# Side-chain changes in a minibinder for an archaeal exosome protein

## The target and its site

The target is an archaeal exosome protein, possibly a single domain of it. The site combines helical surface with adjoining loops and presents acidic, basic and nonpolar side chains. The binder, 86 residues long, faces it with three strands and their connecting loops.

Target sequence: MTHQPFRGLVGLHRISWRATATALSNLDAIADGLAWLVGDPDEVELDRTASYHGPEVVLIDARTTNKKRALASLARLGEHNIQHLLASLEQRLDEQHVLHFRLELNALVDGEVVLAETSGTSTVKGQAKFEVYPGQPAADQIHDTIDIALNMAKEKGRDGA

Starting design: SEEVKRRVEKIQKELNVPGIRLFVDENNGEIVKLMIRNEDKRVVLKFPPEKIEAIKEILRKAKKIEGEGKEEERFRFALSEARKIQ

The predicted pose of the binder on its target:
Amino acid sequence: MTHQPFRGLVGLHRISWRATATALSNLDAIADGLAWLVGDPDEVELDRTASYHGPEVVLIDARTTNKKRALASLARLGEHNIQHLLASLEQRLDEQHVLHFRLELNALVDGEVVLAETSGTSTVKGQAKFEVYPGQPAADQIHDTIDIALNMAKEKGRDGA
Amino acid sequence: SEEVKRRVEKIQKELNVPGIRLFVDENNGEIVKLMIRNEDKRVVLKFPPEKIEAIKEILRKAKKIEGEGKEEERFRFALSEARKIQ
Repeated sequence: MTHQPFRGLVGLHRISWRATATALSNLDAIADGLAWLVGDPDEVELDRTASYHGPEVVLIDARTTNKKRALASLARLGEHNIQHLLASLEQRLDEQHVLHFRLELNALVDGEVVLAETSGTSTVKGQAKFEVYPGQPAADQIHDTIDIALNMAKEKGRDGA
Repeated sequence: SEEVKRRVEKIQKELNVPGIRLFVDENNGEIVKLMIRNEDKRVVLKFPPEKIEAIKEILRKAKKIEGEGKEEERFRFALSEARKIQ
């Protein structure tokens, strides 16, 4: 039996987390939340820009193209949230195999990972691009990848979400 | 309040402990928050301002738990001590 560190199944190409804040926001607390989500504080970037109609806007972006880190990042959503994403997968997955979802920003700052409803509160935008290979249905491959993240979340317990 | 924010910012600057952040709630300056994390877990606990000195002592002790391989020990110590004073 060969000892492979990776199964050779499809996974994620990348994952990104983005928040939009004002200069009055607690930028360090938001950045800390995104750094934890992505798993690397060096992958957090802040970009200040002016809106057309208002005060300065700060974009906070954390992303990784490391496949192992991307999958671990998705798993940090926790079991309940991942099960919710599976139940709503059709509504969240686009034609480029990118899964779109949002988290409640204030909950993240308070140590909770909560999928956001489309209520207009401040949110963190999550985007996960899946690897998909020809020869099998894309939906099946994506579901299998999300199941791996779910199992990772289960092994870490609820503390990860 | 600005006084609470000033005290908290001073402590955070003096006692910058890996995986632990002290800050004041964005909307209520009388709520002090302590974030404690490791690779897998992130917990944020809330305190009234009268707990700031107790938190400072926790941070001082947690800072002494340094070195390679100590992240989990520091996480468990800080979380346990913080919950005792909550």

All structures here are computed, and every change in binding reflects a model's assessment of the predicted interface rather than a measurement. Each variant carries one change to the binder and is compared with the working design, the best obtained up to that point.

## Contacts around the target's Asn26, Asp110 and Arg76

E26K changes a binder loop residue, Glu26, that hydrogen-bonds to the backbone of the target's Asn26. It leaves a much weaker predicted binder and is not retained. Lys26 loses the hydrogen bond and only grazes the target's Ser25. A long, positively charged side chain seems poorly suited to this loop, although the local contacts hardly account for so large an effect.

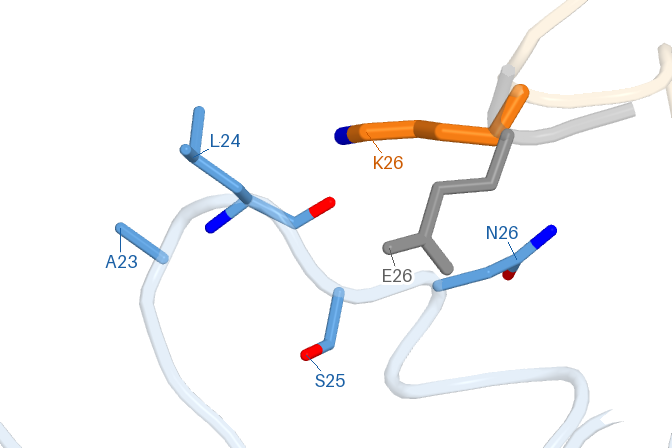
E26K beside target residues Ala23 to Asn26, with the old side chain in gray, the new one in orange and the target's residues in blue. Here and below, any dashes link polar atoms that lie close in one sampled model; the text follows the consensus of the predictions, so the two can differ.

K46N replaces Lys46, on the binder's third strand, which forms a salt bridge with the target's Asp110. Per the model, the change probably impairs recognition of the target, so Lys46 stays. Asn46 makes no lasting contact. Being shorter and neutral, it likely lacks both the reach and the charge to pair with the aspartate.

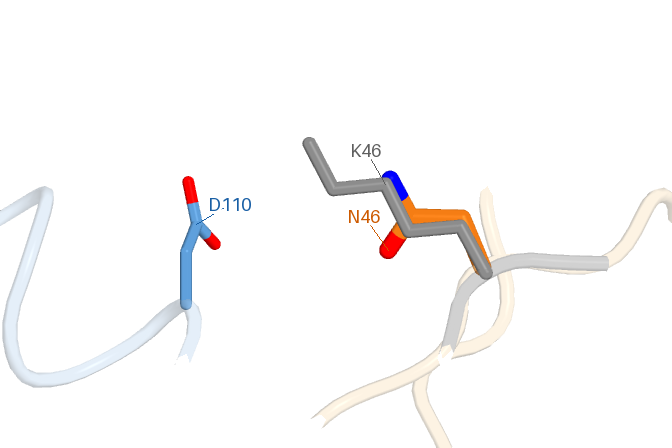
K46N with the target's Asp110.

E39F alters Glu39, in the loop between the binder's second and third strands, which makes a backbone hydrogen bond with the target's Arg76. This variant is predicted to bind worse and is dropped. Phe39 keeps the hydrogen bond and also lies against Arg76, so the contacts do not explain the decline. A bulky nonpolar ring may be a poor substitute for a polar side chain beside the arginine.

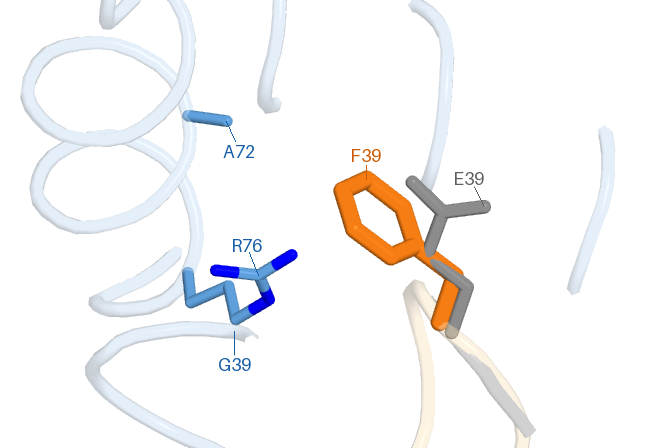
E39F with the target's Gly39, Ala72 and Arg76.

E26L puts leucine in place of the binder glutamate that bonds to the backbone of the target's Asn26. Set against the working design, still the starting sequence, it is a weaker predicted binder and is discarded. Leu26 rests against the target's Ser25 and Asn26, and the binder's Asp25 no longer sits near the like-charged Asp110 of the target. Any relief of that repulsion apparently fails to offset placing a nonpolar side chain against a polar loop.

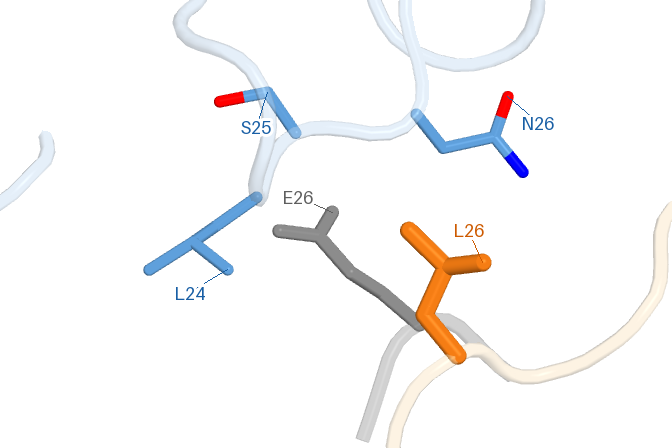
E26L with the target's Leu24, Ser25 and Asn26.

E39Q removes the charge from the binder's Glu39, the backbone partner of the target's Arg76. The modelled interface binds about as well as before, and the working design keeps glutamate. Gln39 preserves the backbone hydrogen bond. Together with E39F, this suggests that a polar side chain of similar size matters more here than a negative charge.

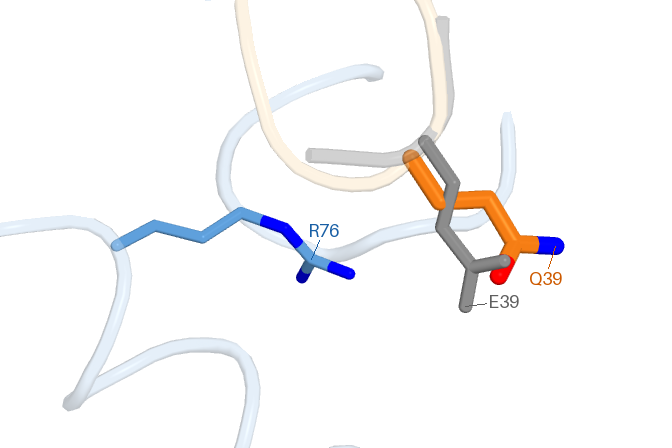
E39Q with the target's Arg76.

## The Trp36 helix and its neighboring loops

R37W changes Arg37, on the binder's second strand, which forms a salt bridge with the target's Asp32 and lies against its Trp36. In this variant the binder's predicted hold on the target is stronger, and it becomes the working design. Trp37 gives up the salt bridge but packs against both residues. Elsewhere in the binder, Arg42 now packs against the target's Leu108 and Gly111, while Met35 loses contact with Asp32. The broad indole ring probably covers this part of the helix well enough to outweigh the lost charge pair.

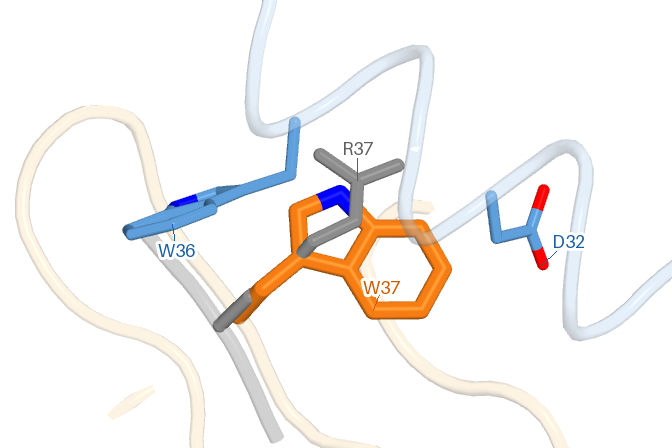
R37W with the target's Asp32 and Trp36.

E26L is next made in the Trp37 background, where the binder's Glu26 rests against the target's Ser25. It leaves a far weaker predicted binder and is set aside. Leu26 now touches the target's Asn106 and makes a backbone hydrogen bond with Asp110, while the binder's Val24 loses its backbone bond to the target's Asn26. These different partners point to a shifted pose, which suggests that leucine does not support the loop's original fit.

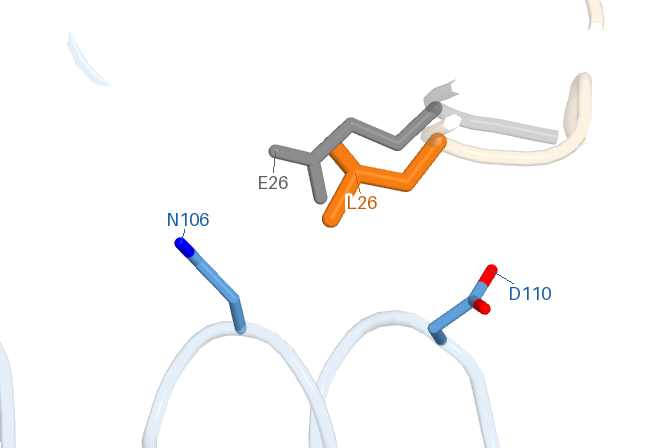
E26L with the target's Asn106 and Asp110, the earlier binder superimposed on the new pose.

R42L replaces Arg42, on the binder's third strand, which packs against the target's Trp36, Leu108 and Gly111 and hydrogen-bonds to the Leu108 backbone. According to the model, it probably enhances recognition of the target, and it joins R37W in the working design. Leu42 retains the contacts with Trp36 and Gly111 but loses those with Leu108, and the binder's Met35 gains contact with the target's Val109. A compact hydrophobic side chain likely suits the space beside the tryptophan better than a flexible, charged one that is costly to bury.

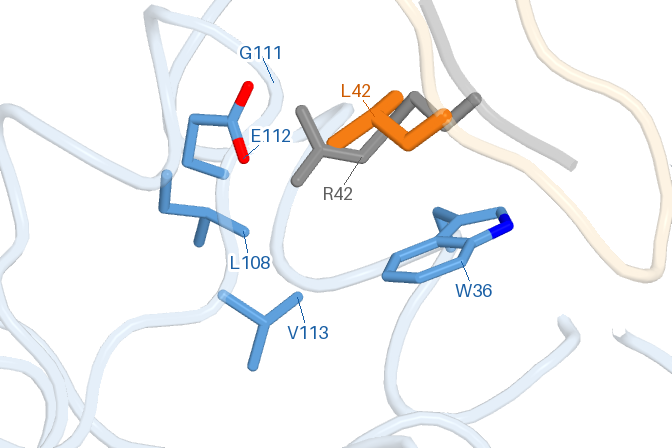
R42L with the target's Trp36, Leu108, Gly111, Glu112 and Val113.

R21S shortens Arg21, on the binder's first strand, which in the working design lies against the target's Asp28 and forms salt bridges with Asp28 and Asp32. The variant is expected to bind worse, so it is dropped. Ser21 hydrogen-bonds to Asp32 alone. The binder's Met35 gains contact with the target's Ala29 and Asp32, and Trp37 with its Ala35, while Glu26 leaves the target's Ser25. The added packing probably cannot replace a positive charge that spans both aspartates.

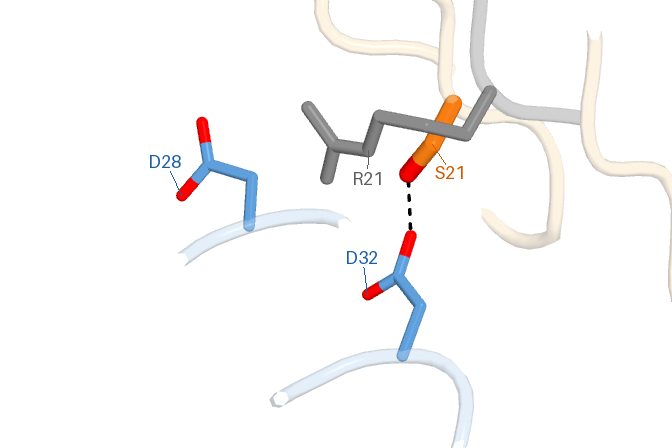
R21S with the target's Asp28 and Asp32.

K41D reverses the charge of Lys41, on the binder's third strand, which makes a backbone hydrogen bond with the target's Trp36 and touches its Gly160. Compared with the working design, it is a roughly equivalent binder in the prediction and is not adopted. Asp41 keeps the hydrogen bond and loses the Gly160 contact. The position appears to act mainly through its backbone.

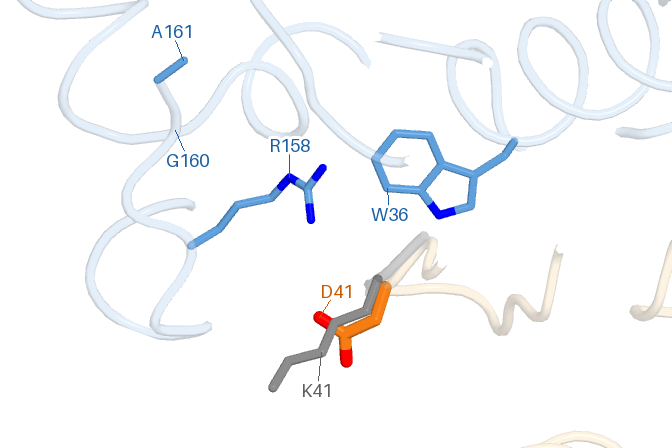
K41D with the target's Trp36, Arg158, Gly160 and Ala161.

N38L changes Asn38, on the binder's second strand, which also makes a backbone hydrogen bond with the target's Trp36. The computed interface binds much as before, and Asn38 stays. Leu38 only brushes Trp36, but the binder's neighboring Glu39 picks up a backbone bond to that residue, which may compensate.

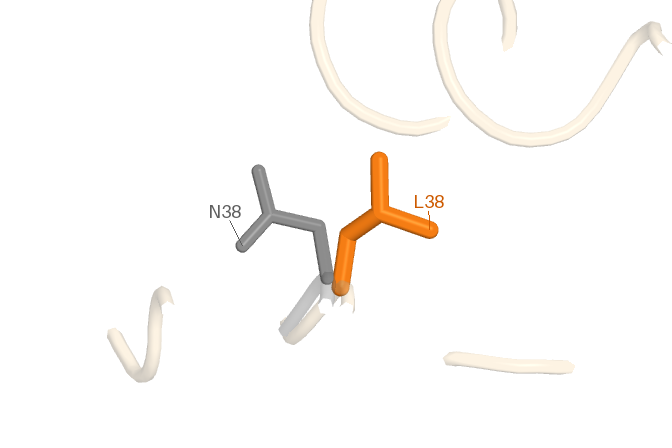
Close-up of N38L, with no target residue near enough to be drawn.

## The Ser25 loop and the binder's first helix

E26Q substitutes an amide for the carboxylate of the binder's Glu26, which rests against the target's Ser25. The binder's modelled hold on the target is essentially unchanged, and glutamate is retained. Gln26 makes only glancing contact with the target's Leu24, Ser25 and Asn26. The negative charge therefore seems dispensable in this background. Given the results for lysine and leucine, the position appears to prefer a polar side chain without positive charge.

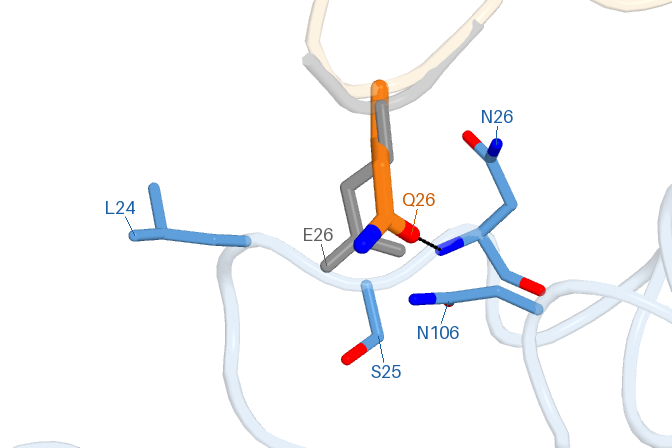
E26Q with the target's Leu24, Ser25, Asn26 and Asn106.

R7E reverses the charge of Arg7, in the binder's first helix, which has no persistent contact with the target. It leaves an about equally good predicted binder and is not carried forward. Glu7 likewise makes no stable contact, so the position is probably too far from the interface for its charge to matter.

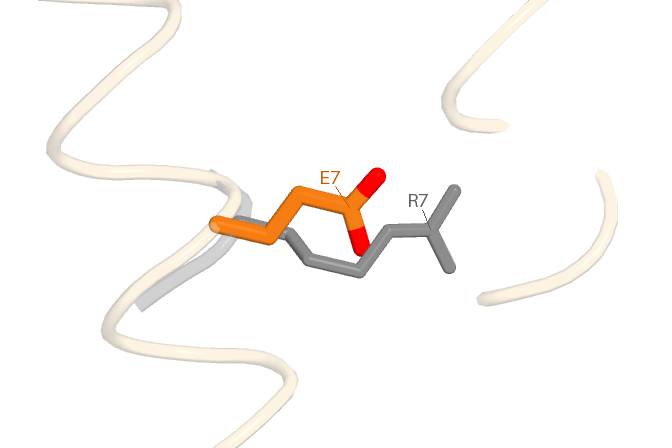
Close-up of R7E, with no target residue within drawing range.

## The binder's second and third strands

N38S places a smaller polar residue at the binder's Asn38, a backbone partner of the target's Trp36. Per the model, it probably leaves recognition of the target intact, and the working design stays as it is. Ser38 maintains the backbone bond. With leucine also tolerated, the side chain here seems to contribute little.

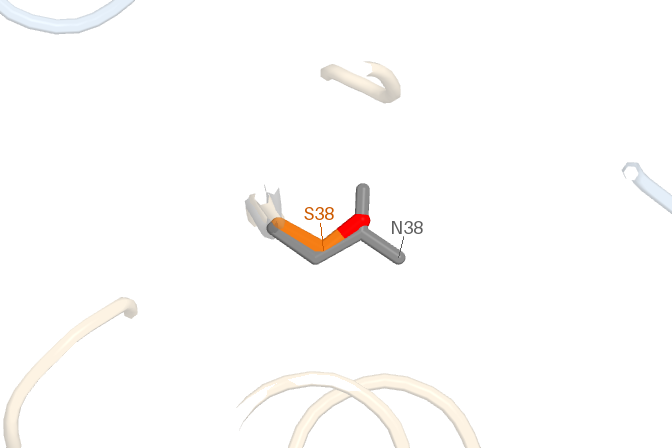
Close-up of N38S, with no target residue close enough to appear.

K41R conserves the charge of the binder's Lys41, which has a backbone bond to the target's Trp36 and touches Gly160. The variant brings no clear predicted gain or loss, so lysine remains. Like aspartate, Arg41 keeps the hydrogen bond and loses the Gly160 contact, suggesting that neither that contact nor the sign of the charge matters much.

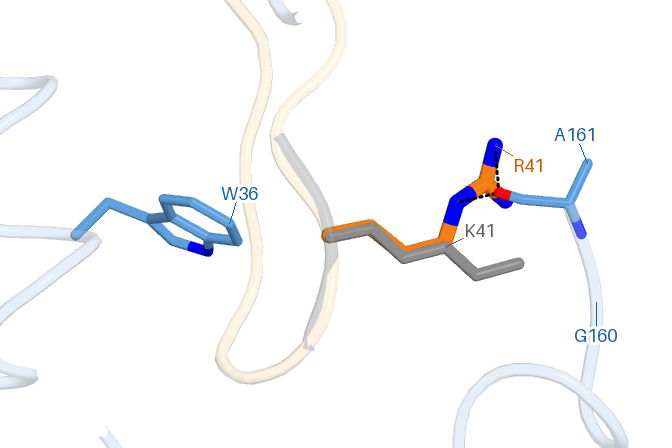
K41R with the target's Trp36, Gly160 and Ala161.

V44Y enlarges Val44, on the binder's third strand, which packs against the target's Asp110 and Gly111. Set against the working design, it is a much weaker predicted binder and is rejected. The model finds no reliable placement for this variant, so its contacts cannot be interpreted. Valine sits against a glycine-containing loop, where a close approach plausibly leaves no room for a tyrosine ring.

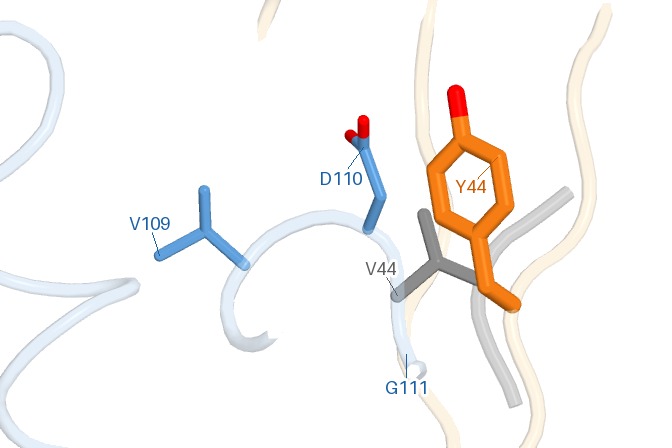
V44Y with the target's Val109, Asp110 and Gly111.

## The resulting complex

The best design overall carries R37W and R42L. It is predicted to bind far better than the starting design, and its interface is modelled with confidence.

Final design: SEEVKRRVEKIQKELNVPGIRLFVDENNGEIVKLMIWNEDKLVVLKFPPEKIEAIKEILRKAKKIEGEGKEEERFRFALSEARKIQ

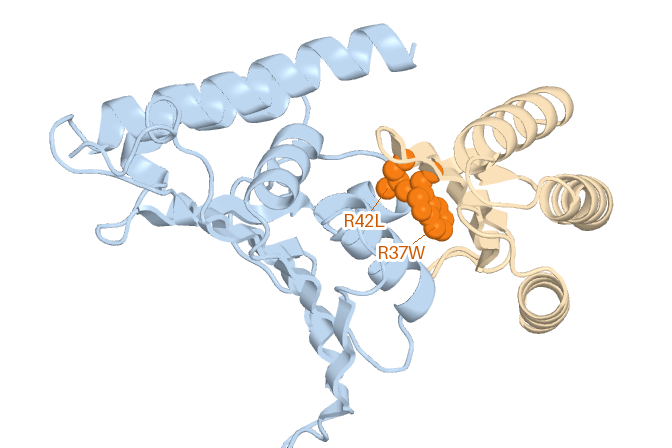
The whole final complex, with the target in pale blue, the binder in pale orange and the side chains that differ from the start as orange spheres.

## What the target wants from a binder

The predictions favor hydrophobic packing around the target's Trp36, with a broad aromatic side chain at binder position 37 and a compact aliphatic one at 42. They also favor long, positive side chains facing the target's aspartates: Arg21 for Asp28 and Asp32, and Lys46 for Asp110. Shortening either to a neutral residue weakens predicted binding.

In the final model, the binder's Phe23 covers the target's Asn26 and Ala29, and Met35 meets its Val109. The binder's Lys33 and Asp40 pair with the target's Asp110 and Lys156, respectively. None of these binder residues is varied, so their individual contributions remain untested.

Binder positions 38 and 41, which interact mainly through backbone bonds, tolerate the changes tried, as does position 7 outside the interface. The predictions favor glutamate or glutamine at 26 and 39, and the small valine at 44. They argue against lysine or leucine at 26, phenylalanine at 39 and tyrosine at 44.